The target is a DUF3426 domain-containing protein from Gammaproteobacteria.

Target sequence: LSCTEIEKLKVRKIDANHTQFSGILLNQNDKSIELPNLKLIFATEPDKTEEIILTPQQYLVENLRDIQRIPSNTPFRFQFELNKSKKRLVNYRLEIVHP

Starting nanobody, numbered sequentially along the chain: EVQLVESGGGLVQAGGSLRLSCAASGFTFSSAYMTWYRQAPGKEREWVAAISTRGSTDYADSVKGRFTISRDNSKNTVYLQMNSLKPEDTAVYYCNVLIIDPSLDNYDYWGQGTQVTVSS

Co-folded model of the target and the binder:
């Protein structure tokens, strides 16, 4: 329900087994919101999708430690790595998990 | 160096009041988003109240109507006025600052905490 968006998503293969996702989580609500989990839905083969859930502790950059809420109109940078792929991703989608 | 020093905690009977202070230094106080958290023994840290740079306030449902957050930019201090205290409010209270950088290099800092104990 919240007006929270993922912006400027970038996906970069770092090496044979590591793909980096980064972008901005922006709270466009008039009030602070709880930091959400993110869900990455991806495939390395056309017929096989996988999902992983990322907590704020896993996707926030290290200078943000144990905060629990995003202030109004405040962009937060996120970054995480997928450490499992032997092949290039066929597709991917990153979603905000609403409570 | 960023420093946040909480004070004002203590032992109080249920129904009583305490006023916590968080003295801040090492950053531009007027541009910071200030938050109180608390943590009871054996429990996860809980967000309590926050005040924006423009003075807008927000509260956890469990404290709404009883606690009031305020700031005094001339003294670089954030306050938490706690009224109608209950034993469930017993916790270490922490001051947190979030510094919002236009370059998106946001960062936060935490104080050492002050103990509040509410006896029945």
């Amino acid at each position: 329900l919240s007006c929270t968006e993922i912006e400027k998503l970038k996906v970069r293969k770092i090496d044979a087994n590591h793909t980096q996702f980064s972008g901005i989580l922006l709270n466009q609500n008039d009030k602070s919101i709880e930091l959400p989990n993110l869900k990455l839905i991806f495939a390395t083969e056309p017929d096989k999708t996988e999902e992983i859930i990322l907590t704020p502790q896993q996707y926030l950059v290290e200078n943000l430690r144990d905060i629990q809420r995003i202030p109004s109109n405040t962009p937060f940078r996120f970054q995480f790595e997928l450490n499992k792929s032997k092949k290039r991703l066929v597709n991917y989608r990153l979603e905000i998990v609403h409570p | 160096e960023v420093q946040l020093v909480e004070s004002g905690g203590g032992l109080v009977q249920a129904g009583g009041s305490l006023r916590l202070s968080c003295a801040a230094s090492g950053f531009t106080f007027s541009s910071a988003y200030m938050t109180w958290y608390r943590q009871a023994p054996g429990k996860e840290r809980e967000w309590v109240a926050a005040i924006s740079t423009r003075g807008s306030t927000d509260y956890a449902d469990s404290v709404k109507g009883r606690f009031t957050i305020s700031r005094d930019n001339s003294k670089n201090t954030v306050y938490l006025q706690m009224n109608s205290l209950k034993p469930e409010d017993t916790a270490v209270y922490y001051c947190n600052v979030l510094i919002i950088d236009p370059s998106l290099d946001n960062y936060d800092y935490w104080g050492q905490g002050t103990q509040v104990t509410v006896s029945s």

All structures and binding outcomes described here are computed predictions, and none has been measured experimentally.

In the first trial, the binder bearing Asp58Asn/Ile100Leu/Asp105Glu/Asp108Thr likely forms a far looser complex than the starting design, which serves as the reference. No reliable pose emerges, so only the original contacts can guide interpretation. The binder's Asp58, in CDR2, forms a salt bridge with target Arg69 that neutral asparagine cannot sustain, although the accompanying CDR3 mutations may matter as much.

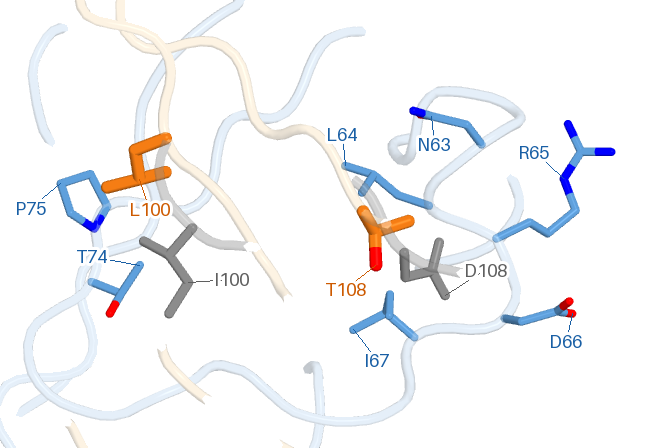
Asp108Thr and Ile100Leu near target Asn63 to Ile67, Thr74 and Pro75, with old side chains gray, new ones orange and target residues blue. The close-ups each come from a single predicted structure, whose polar contacts are dashed; the discussion ignores those that don't recur across predictions.

The binder with Ser56Gly/Leu104Arg/Asp108Lys should bind much less avidly than the reference. Its Ser56 has no stable contact to lose, whereas Leu104 rests on target Ile24 and Pro75, and Asp108 lies along target Asn63 to Ile67. Both of these CDR3 positions become positively charged, but without a credible pose neither can be blamed.

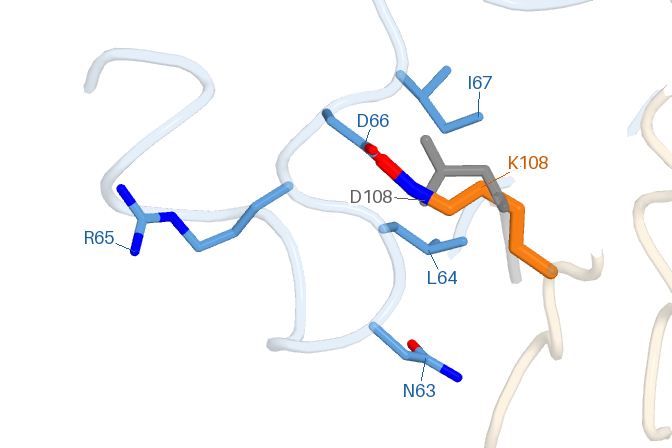
Asp108Lys beside target Asn63, Leu64, Arg65, Asp66 and Ile67.

Tyr33Arg/Ile100Leu/Asn106Thr is a probable major impairment, with no dependable placement on the target. In the reference, the CDR1 residue Tyr33 lies against target Pro71, and Asn106 hydrogen-bonds to target Asn63 and Pro75. Aromatic rings pair well with proline, so losing the ring is one possible cause.

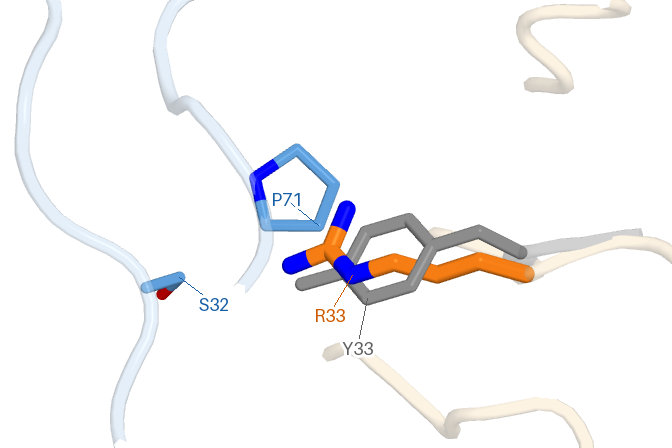
Tyr33Arg near target Ser32 and Pro71, with the variant overlaid on the reference pose.

Ile100Leu/Leu104Phe/Asp105Thr/Tyr107Gln is predicted to weaken binding greatly, leaving the pose unresolved. The binder's Ile100 originally touches target Thr74, and its Tyr107 rests on target Asn63. Reshaping the nonpolar side chains while removing the tyrosine ring may spoil the fit of CDR3.

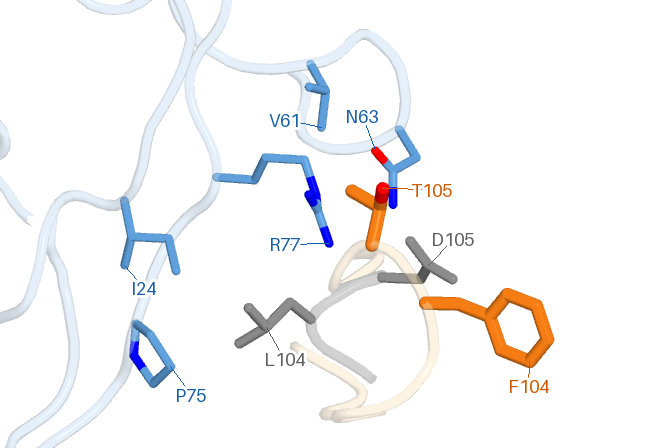
Leu104Phe and Asp105Thr near target Ile24, Asn63, Pro75 and Arg77, overlaid on the reference pose.

Under Ser56Gly/Ile100Thr/Asn106Leu/Asp108Tyr, predicted binding is far worse, and the model settles on no arrangement. Leucine at binder position 106 has no polar side-chain group to offer the backbone of target Pro75. Tyrosine at 108 may also be too bulky beside target Leu64 and Ile67.

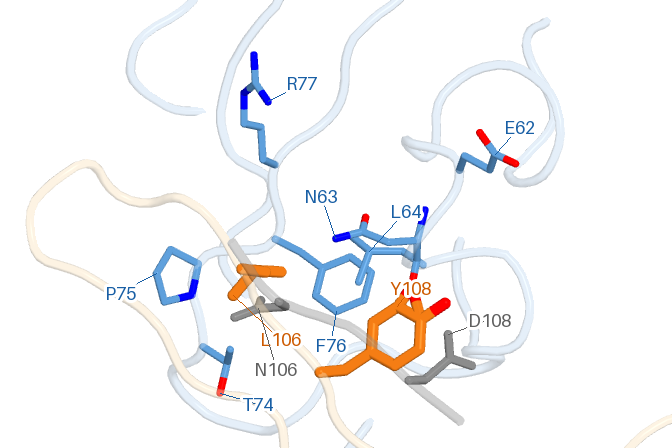
Asn106Leu and Asp108Tyr among target Glu62 to Leu64 and Thr74 to Arg77.

The complex formed with Ser56Gly/Ile100Asp/Asp108Thr is likely looser than the reference complex. The binder's Asp100 touches target Pro75 instead of Thr74. Its Thr108 lies against target Asn63 and Leu64 but lacks the aspartate's hydrogen bonds to the backbones of Asn63 and Arg65. Binder Tyr37 gains contact with target Ile67, while Leu104 leaves target Ile24 and Pro75. The losses plausibly outweigh the gains, and the starting design remains the reference.

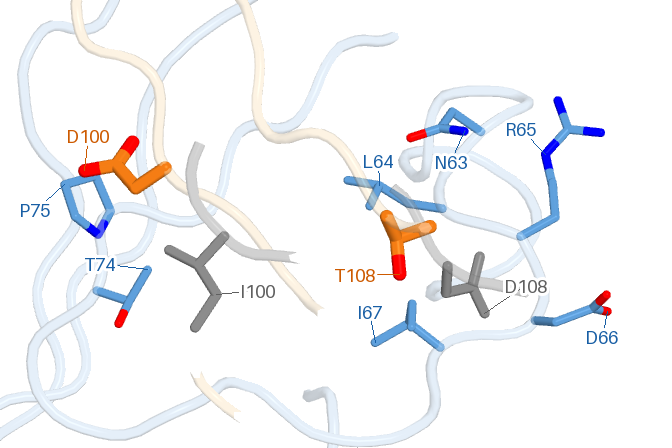
Asp108Thr and Ile100Asp near target Asn63 to Ile67, Thr74 and Pro75.

The binder with Tyr33Met/Asn96Val/Asp105Asn/Asp108Tyr should bind far less avidly than the reference. Its Asn96 and Asp105 originally only graze the target, so the missing ring over target Pro71 and the added bulk at 108 are more obvious suspects. No trustworthy pose is available to test either idea.

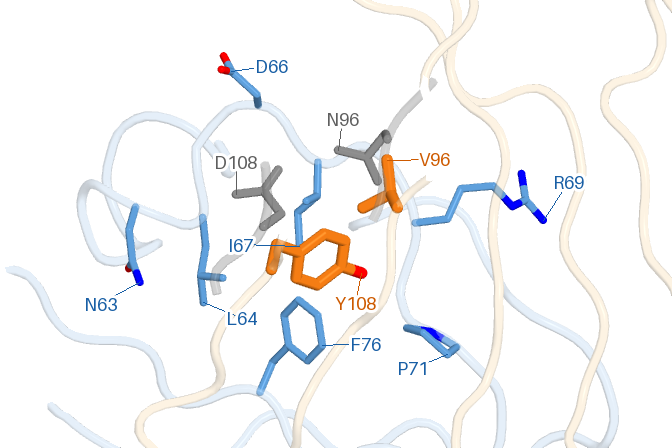
Asp108Tyr and Asn96Val near target Asn63, Leu64, Ile67, Pro71 and Phe76.

Asp58Arg/Asn96Gln/Leu98Ile/Tyr107Ile is a probable severe impairment, again without a defined pose. Arginine at binder position 58 would face target Arg69, turning attraction into repulsion. Isoleucine at 98 also branches closer to the backbone than leucine, which may disturb packing on target Pro71 and Phe76.

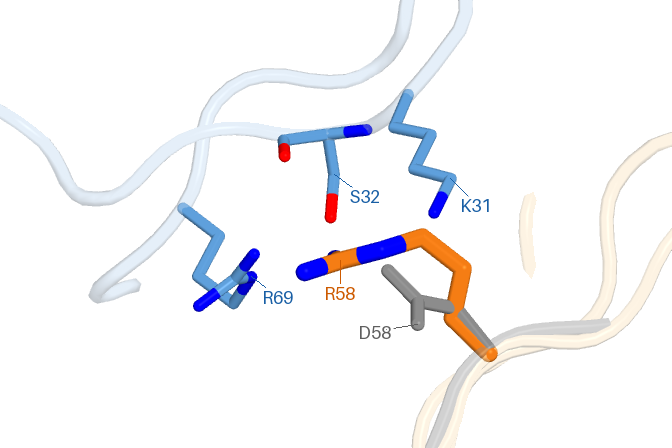
Asp58Arg near target Lys31, Ser32 and Arg69, overlaid on the reference pose.

Leu98Gln/Leu104Asn/Tyr107Arg is expected to weaken binding sharply, and its placement is uncertain. The mutations replace both the binder leucine on target Pro71 and Phe76 and the one on target Ile24 and Pro75 with polar amides. Burying an amide without a hydrogen-bond partner is costly, which could matter particularly at 98.

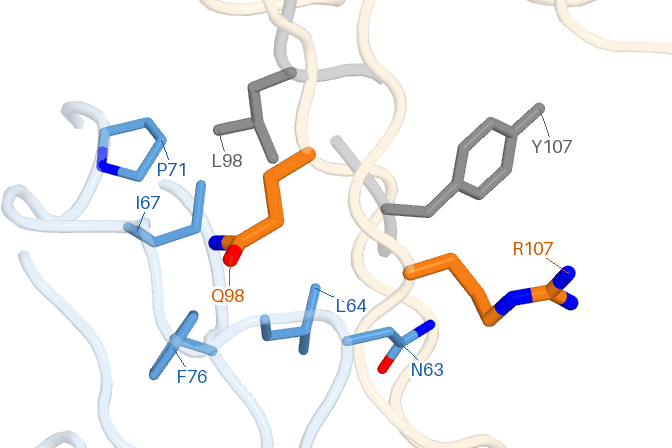
Leu98Gln and Tyr107Arg near target Asn63, Leu64, Ile67, Pro71 and Phe76.

Under Tyr33Phe/Leu104Phe/Asp105His/Tyr107Lys, computed binding is much worse, with no convincing complex. Binder position 33 keeps a ring for target Pro71, so that ring alone is apparently insufficient. Position 107 loses its ring beside target Asn63, and 105 loses its negative charge near target Arg77, but the contacts do not single out a cause.

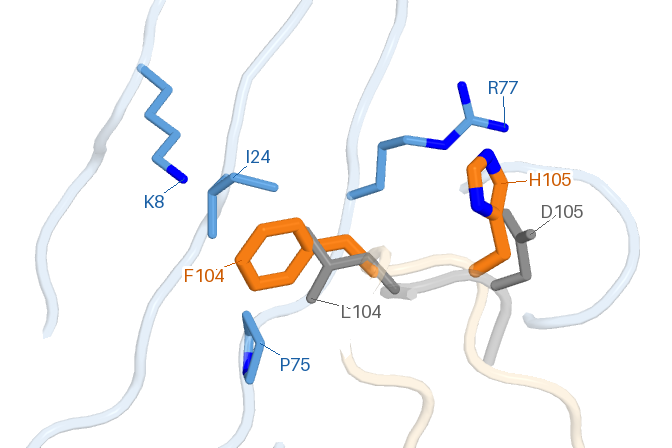
Leu104Phe and Asp105His near target Lys8, Ile24, Pro75 and Arg77.

The binder bearing Asp58Gly/Asn96Thr/Leu98Gly/Ile100Met likely forms a far looser complex than the reference. Its pose is undetermined, but the glycines remove both the carboxylate paired with target Arg69 and the side chain covering target Pro71 and Phe76. Either loss could be costly.

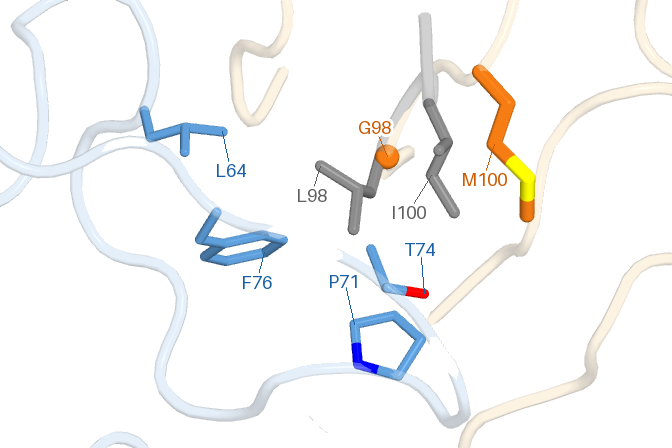
Ile100Met and Leu98Gly near target Leu64, Pro71, Thr74 and Phe76, overlaid on the reference pose.

The binder with Leu104Arg/Asn106Thr/Asp108Lys should bind far more avidly than the reference, and it becomes the new reference. Its Thr106 retains the hydrogen bonds to target Asn63 and Pro75 and adds packing on Leu64 and Thr74, as suits a side chain with both a hydroxyl and a methyl group. Its Lys108 keeps the backbone pairing with target Asn63 and stretches along Leu64, Arg65 and Ile67, despite the like charge of Arg65. Its Arg104 holds target Pro75 but releases Ile24.

Elsewhere, binder Leu98 reaches target Ile67, Asp105 now forms a salt bridge with target Arg77, and Trp110 loses target Asp66. Arg104 and Lys108 fared badly alongside Gly56 in the second trial, as did Thr106 in the third, so the predicted gain seems to depend on the combination.

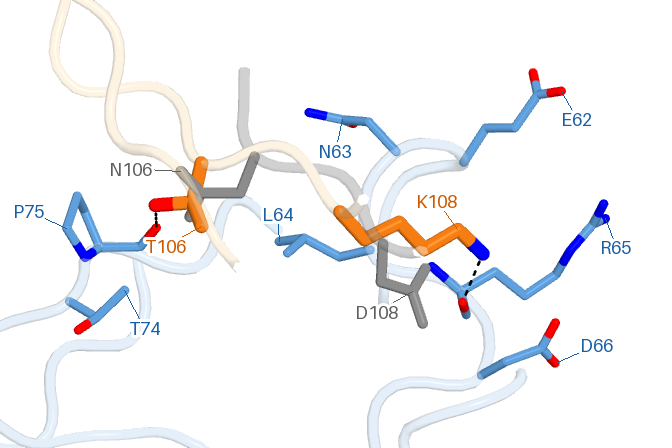
Asp108Lys and Asn106Thr beside target Glu62 to Asp66, Thr74 and Pro75.

Tyr33Phe/Asp105Asn/Tyr107Ile/Lys108Glu is a probable large impairment relative to the new reference, and no reliable pose remains. Asparagine at binder position 105 cannot keep the salt bridge to target Arg77, and isoleucine at 107 removes the ring on target Asn63. Glutamate at 108 might be expected to suit target Arg65, but any such benefit does not rescue this variant.

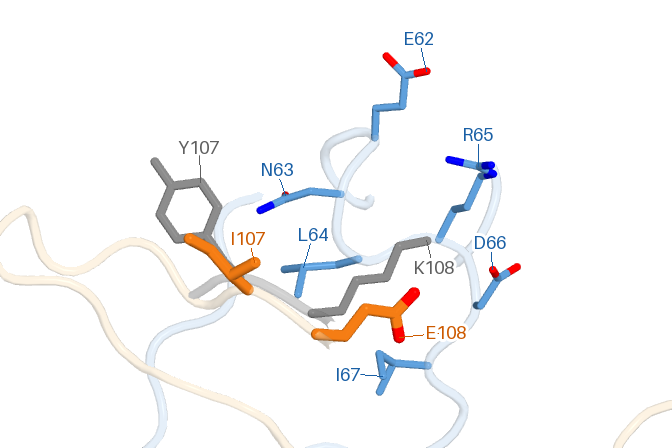
Lys108Glu and Tyr107Ile beside target Glu62 to Ile67.

Asn96Phe/Thr106Tyr/Lys108Leu is predicted to weaken binding greatly. The binder's Phe96 now presses on target Ile67, and its Tyr106 spreads over target Pro75 to Arg77, adding a hydrogen bond to the Arg77 backbone. However, Leu108 keeps only nonpolar contacts with target Leu64 and Ile67, losing the hydrogen bonds to Asn63 and Arg65. Binder Leu98 and Trp110 also leave target Ile67, and Tyr107 leaves Asn63. The larger rings may gain contact at the expense of their neighbors.

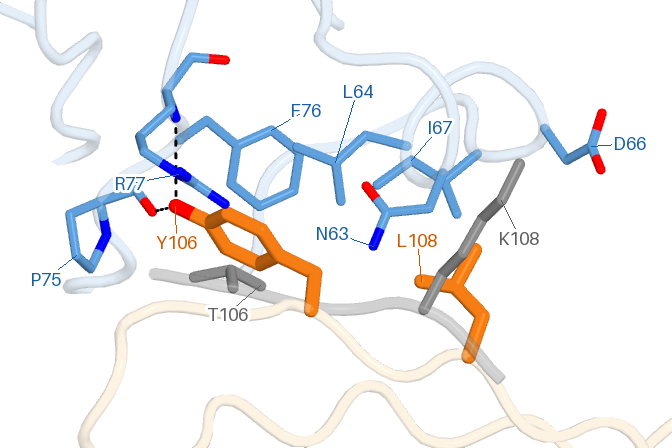
Thr106Tyr and Lys108Leu near target Asn63, Leu64, Ile67 and Pro75 to Arg77.

Under Tyr33Gln/Arg104His/Asp105Gly, predicted binding is far worse, and the binder finds no settled position. Its Tyr33 lies against target Ser32 and Pro71 in the reference, a contact glutamine may reproduce poorly. Glycine at 105 removes the partner of target Arg77 and could also loosen CDR3.

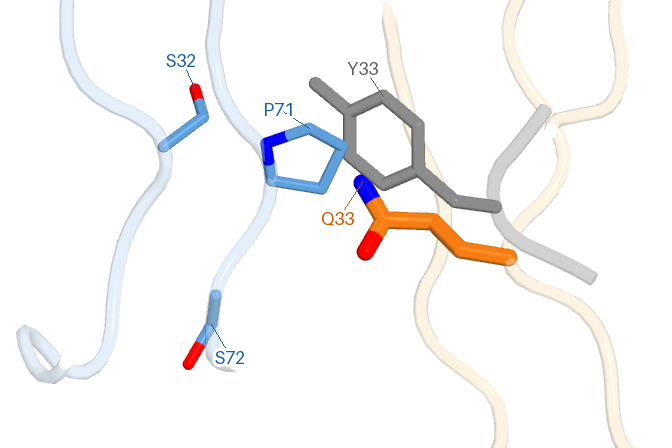
Tyr33Gln near target Ser32, Pro71 and Ser72.

The complex formed with Asn96Thr/Leu98Asp/Ile100Arg/Asp105Tyr is likely much looser than the reference complex, and its geometry is unresolved. Aspartate at binder position 98 would put a charge among target Ile67, Pro71 and Phe76, a poor match for this nonpolar patch. The salt bridge to target Arg77 is forfeited as well.

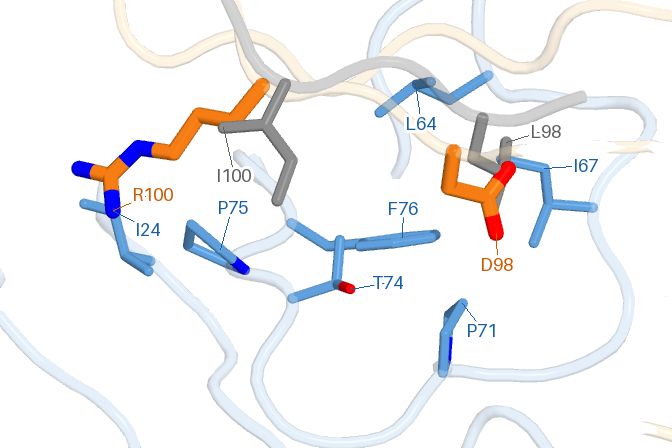
Leu98Asp and Ile100Arg near target Ile67, Pro71 and Thr74 to Phe76.

The binder with Leu98Phe/Asp105Gln/Tyr107Gln/Lys108Glu should bind far less avidly than the reference. Phenylalanine keeps binder position 98 hydrophobic but may crowd the space that leucine fills. With no credible pose, this cannot be separated from losing the charge facing target Arg77, removing the ring on target Asn63 or reversing the charge at 108.

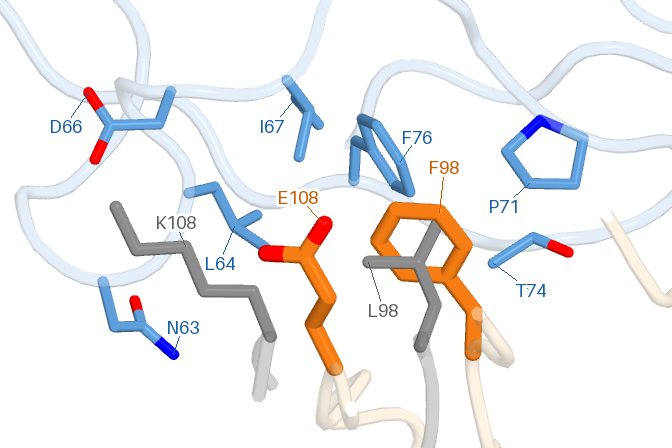
Lys108Glu and Leu98Phe near target Asn63, Leu64, Ile67, Pro71 and Phe76.

Ser56Gly/Ile100Thr/Ser103Gly/Lys108Thr is a probable improvement, and it is carried forward as the reference. The binder's Thr108 keeps a backbone hydrogen bond to target Asn63 and packs on Asn63, Leu64 and Ile67, giving up the contacts with Arg65 but also the nearby like charge. Its Thr100 retains target Pro75 and releases Thr74, while neither glycine makes a lasting contact. Binder Trp110 regains target Asp66, and Thr106 loses target Leu64. Relief of repulsion may contribute, although Thr108 also appeared in poorer variants and no mutation is isolated here.

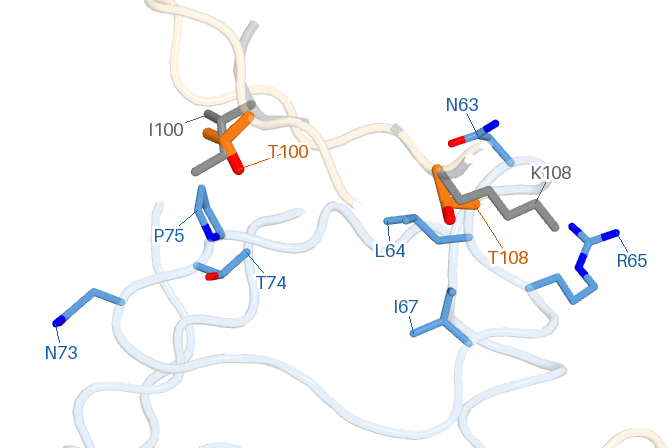
Lys108Thr and Ile100Thr near target Asn63 to Arg65, Ile67, Thr74 and Pro75.

Leu98Tyr/Thr106Leu/Tyr107Asp/Thr108Lys is predicted to weaken binding severely, with no dependable pose. Tyrosine at binder position 98 brings bulk and a hydroxyl to target Ile67, Pro71 and Phe76, while leucine at 106 removes the hydroxyl beside the backbone of target Pro75. Lysine at 108 was accommodated earlier, so suspicion falls more on these mutations and the loss of the Tyr107 ring.

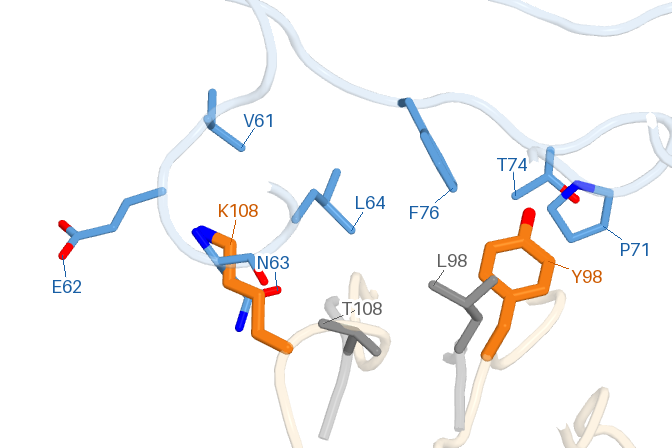
Leu98Tyr and Thr108Lys near target Asn63, Leu64, Pro71 and Phe76, overlaid on the reference pose.

The best design overall is that of the eighteenth trial, which differs from the start by Ser56Gly/Ile100Thr/Ser103Gly/Leu104Arg/Asn106Thr/Asp108Thr. It is predicted to bind far better than the starting nanobody, through a confidently modelled interface in which its Arg104 forms a salt bridge with target Glu7.

Final sequence: EVQLVESGGGLVQAGGSLRLSCAASGFTFSSAYMTWYRQAPGKEREWVAAISTRGGTDYADSVKGRFTISRDNSKNTVYLQMNSLKPEDTAVYYCNVLITDPGRDTYTYWGQGTQVTVSS

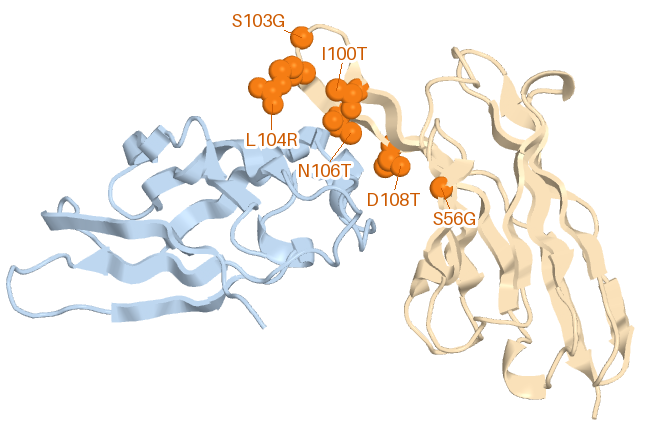
The final complex, with the target pale blue, the binder pale orange and side chains that differ from the start as orange spheres.

The predictions favor a binder that covers target Ile67, Pro71 and Phe76 with a medium-sized aliphatic side chain, Leu98, flanked by Tyr33 on Pro71. They favor complementary charges, with binder Asp58 facing target Arg69, Asp105 facing Arg77 and Arg104 facing Glu7. Along CDR3, compact threonines suit position 100 on target Pro75, position 106 on Thr74 to Phe76, and position 108 on Asn63, Leu64 and Ile67, with binder Tyr107 resting on Asn63. The framework, never mutated here, completes the interface: Tyr37, Arg45 and Trp47 hydrogen-bond with target Gln68, and Trp110 lies on target Asp66 and Ile67.

The predictions disfavor polar, tiny or aromatic replacements for binder Leu98, loss of the acids at 58 and 105, replacement of the tyrosines at 33 and 107, and leucine or tyrosine at 106 or 108. Because every trial combined several mutations, these preferences are inferences about side chains in context, and none is established individually.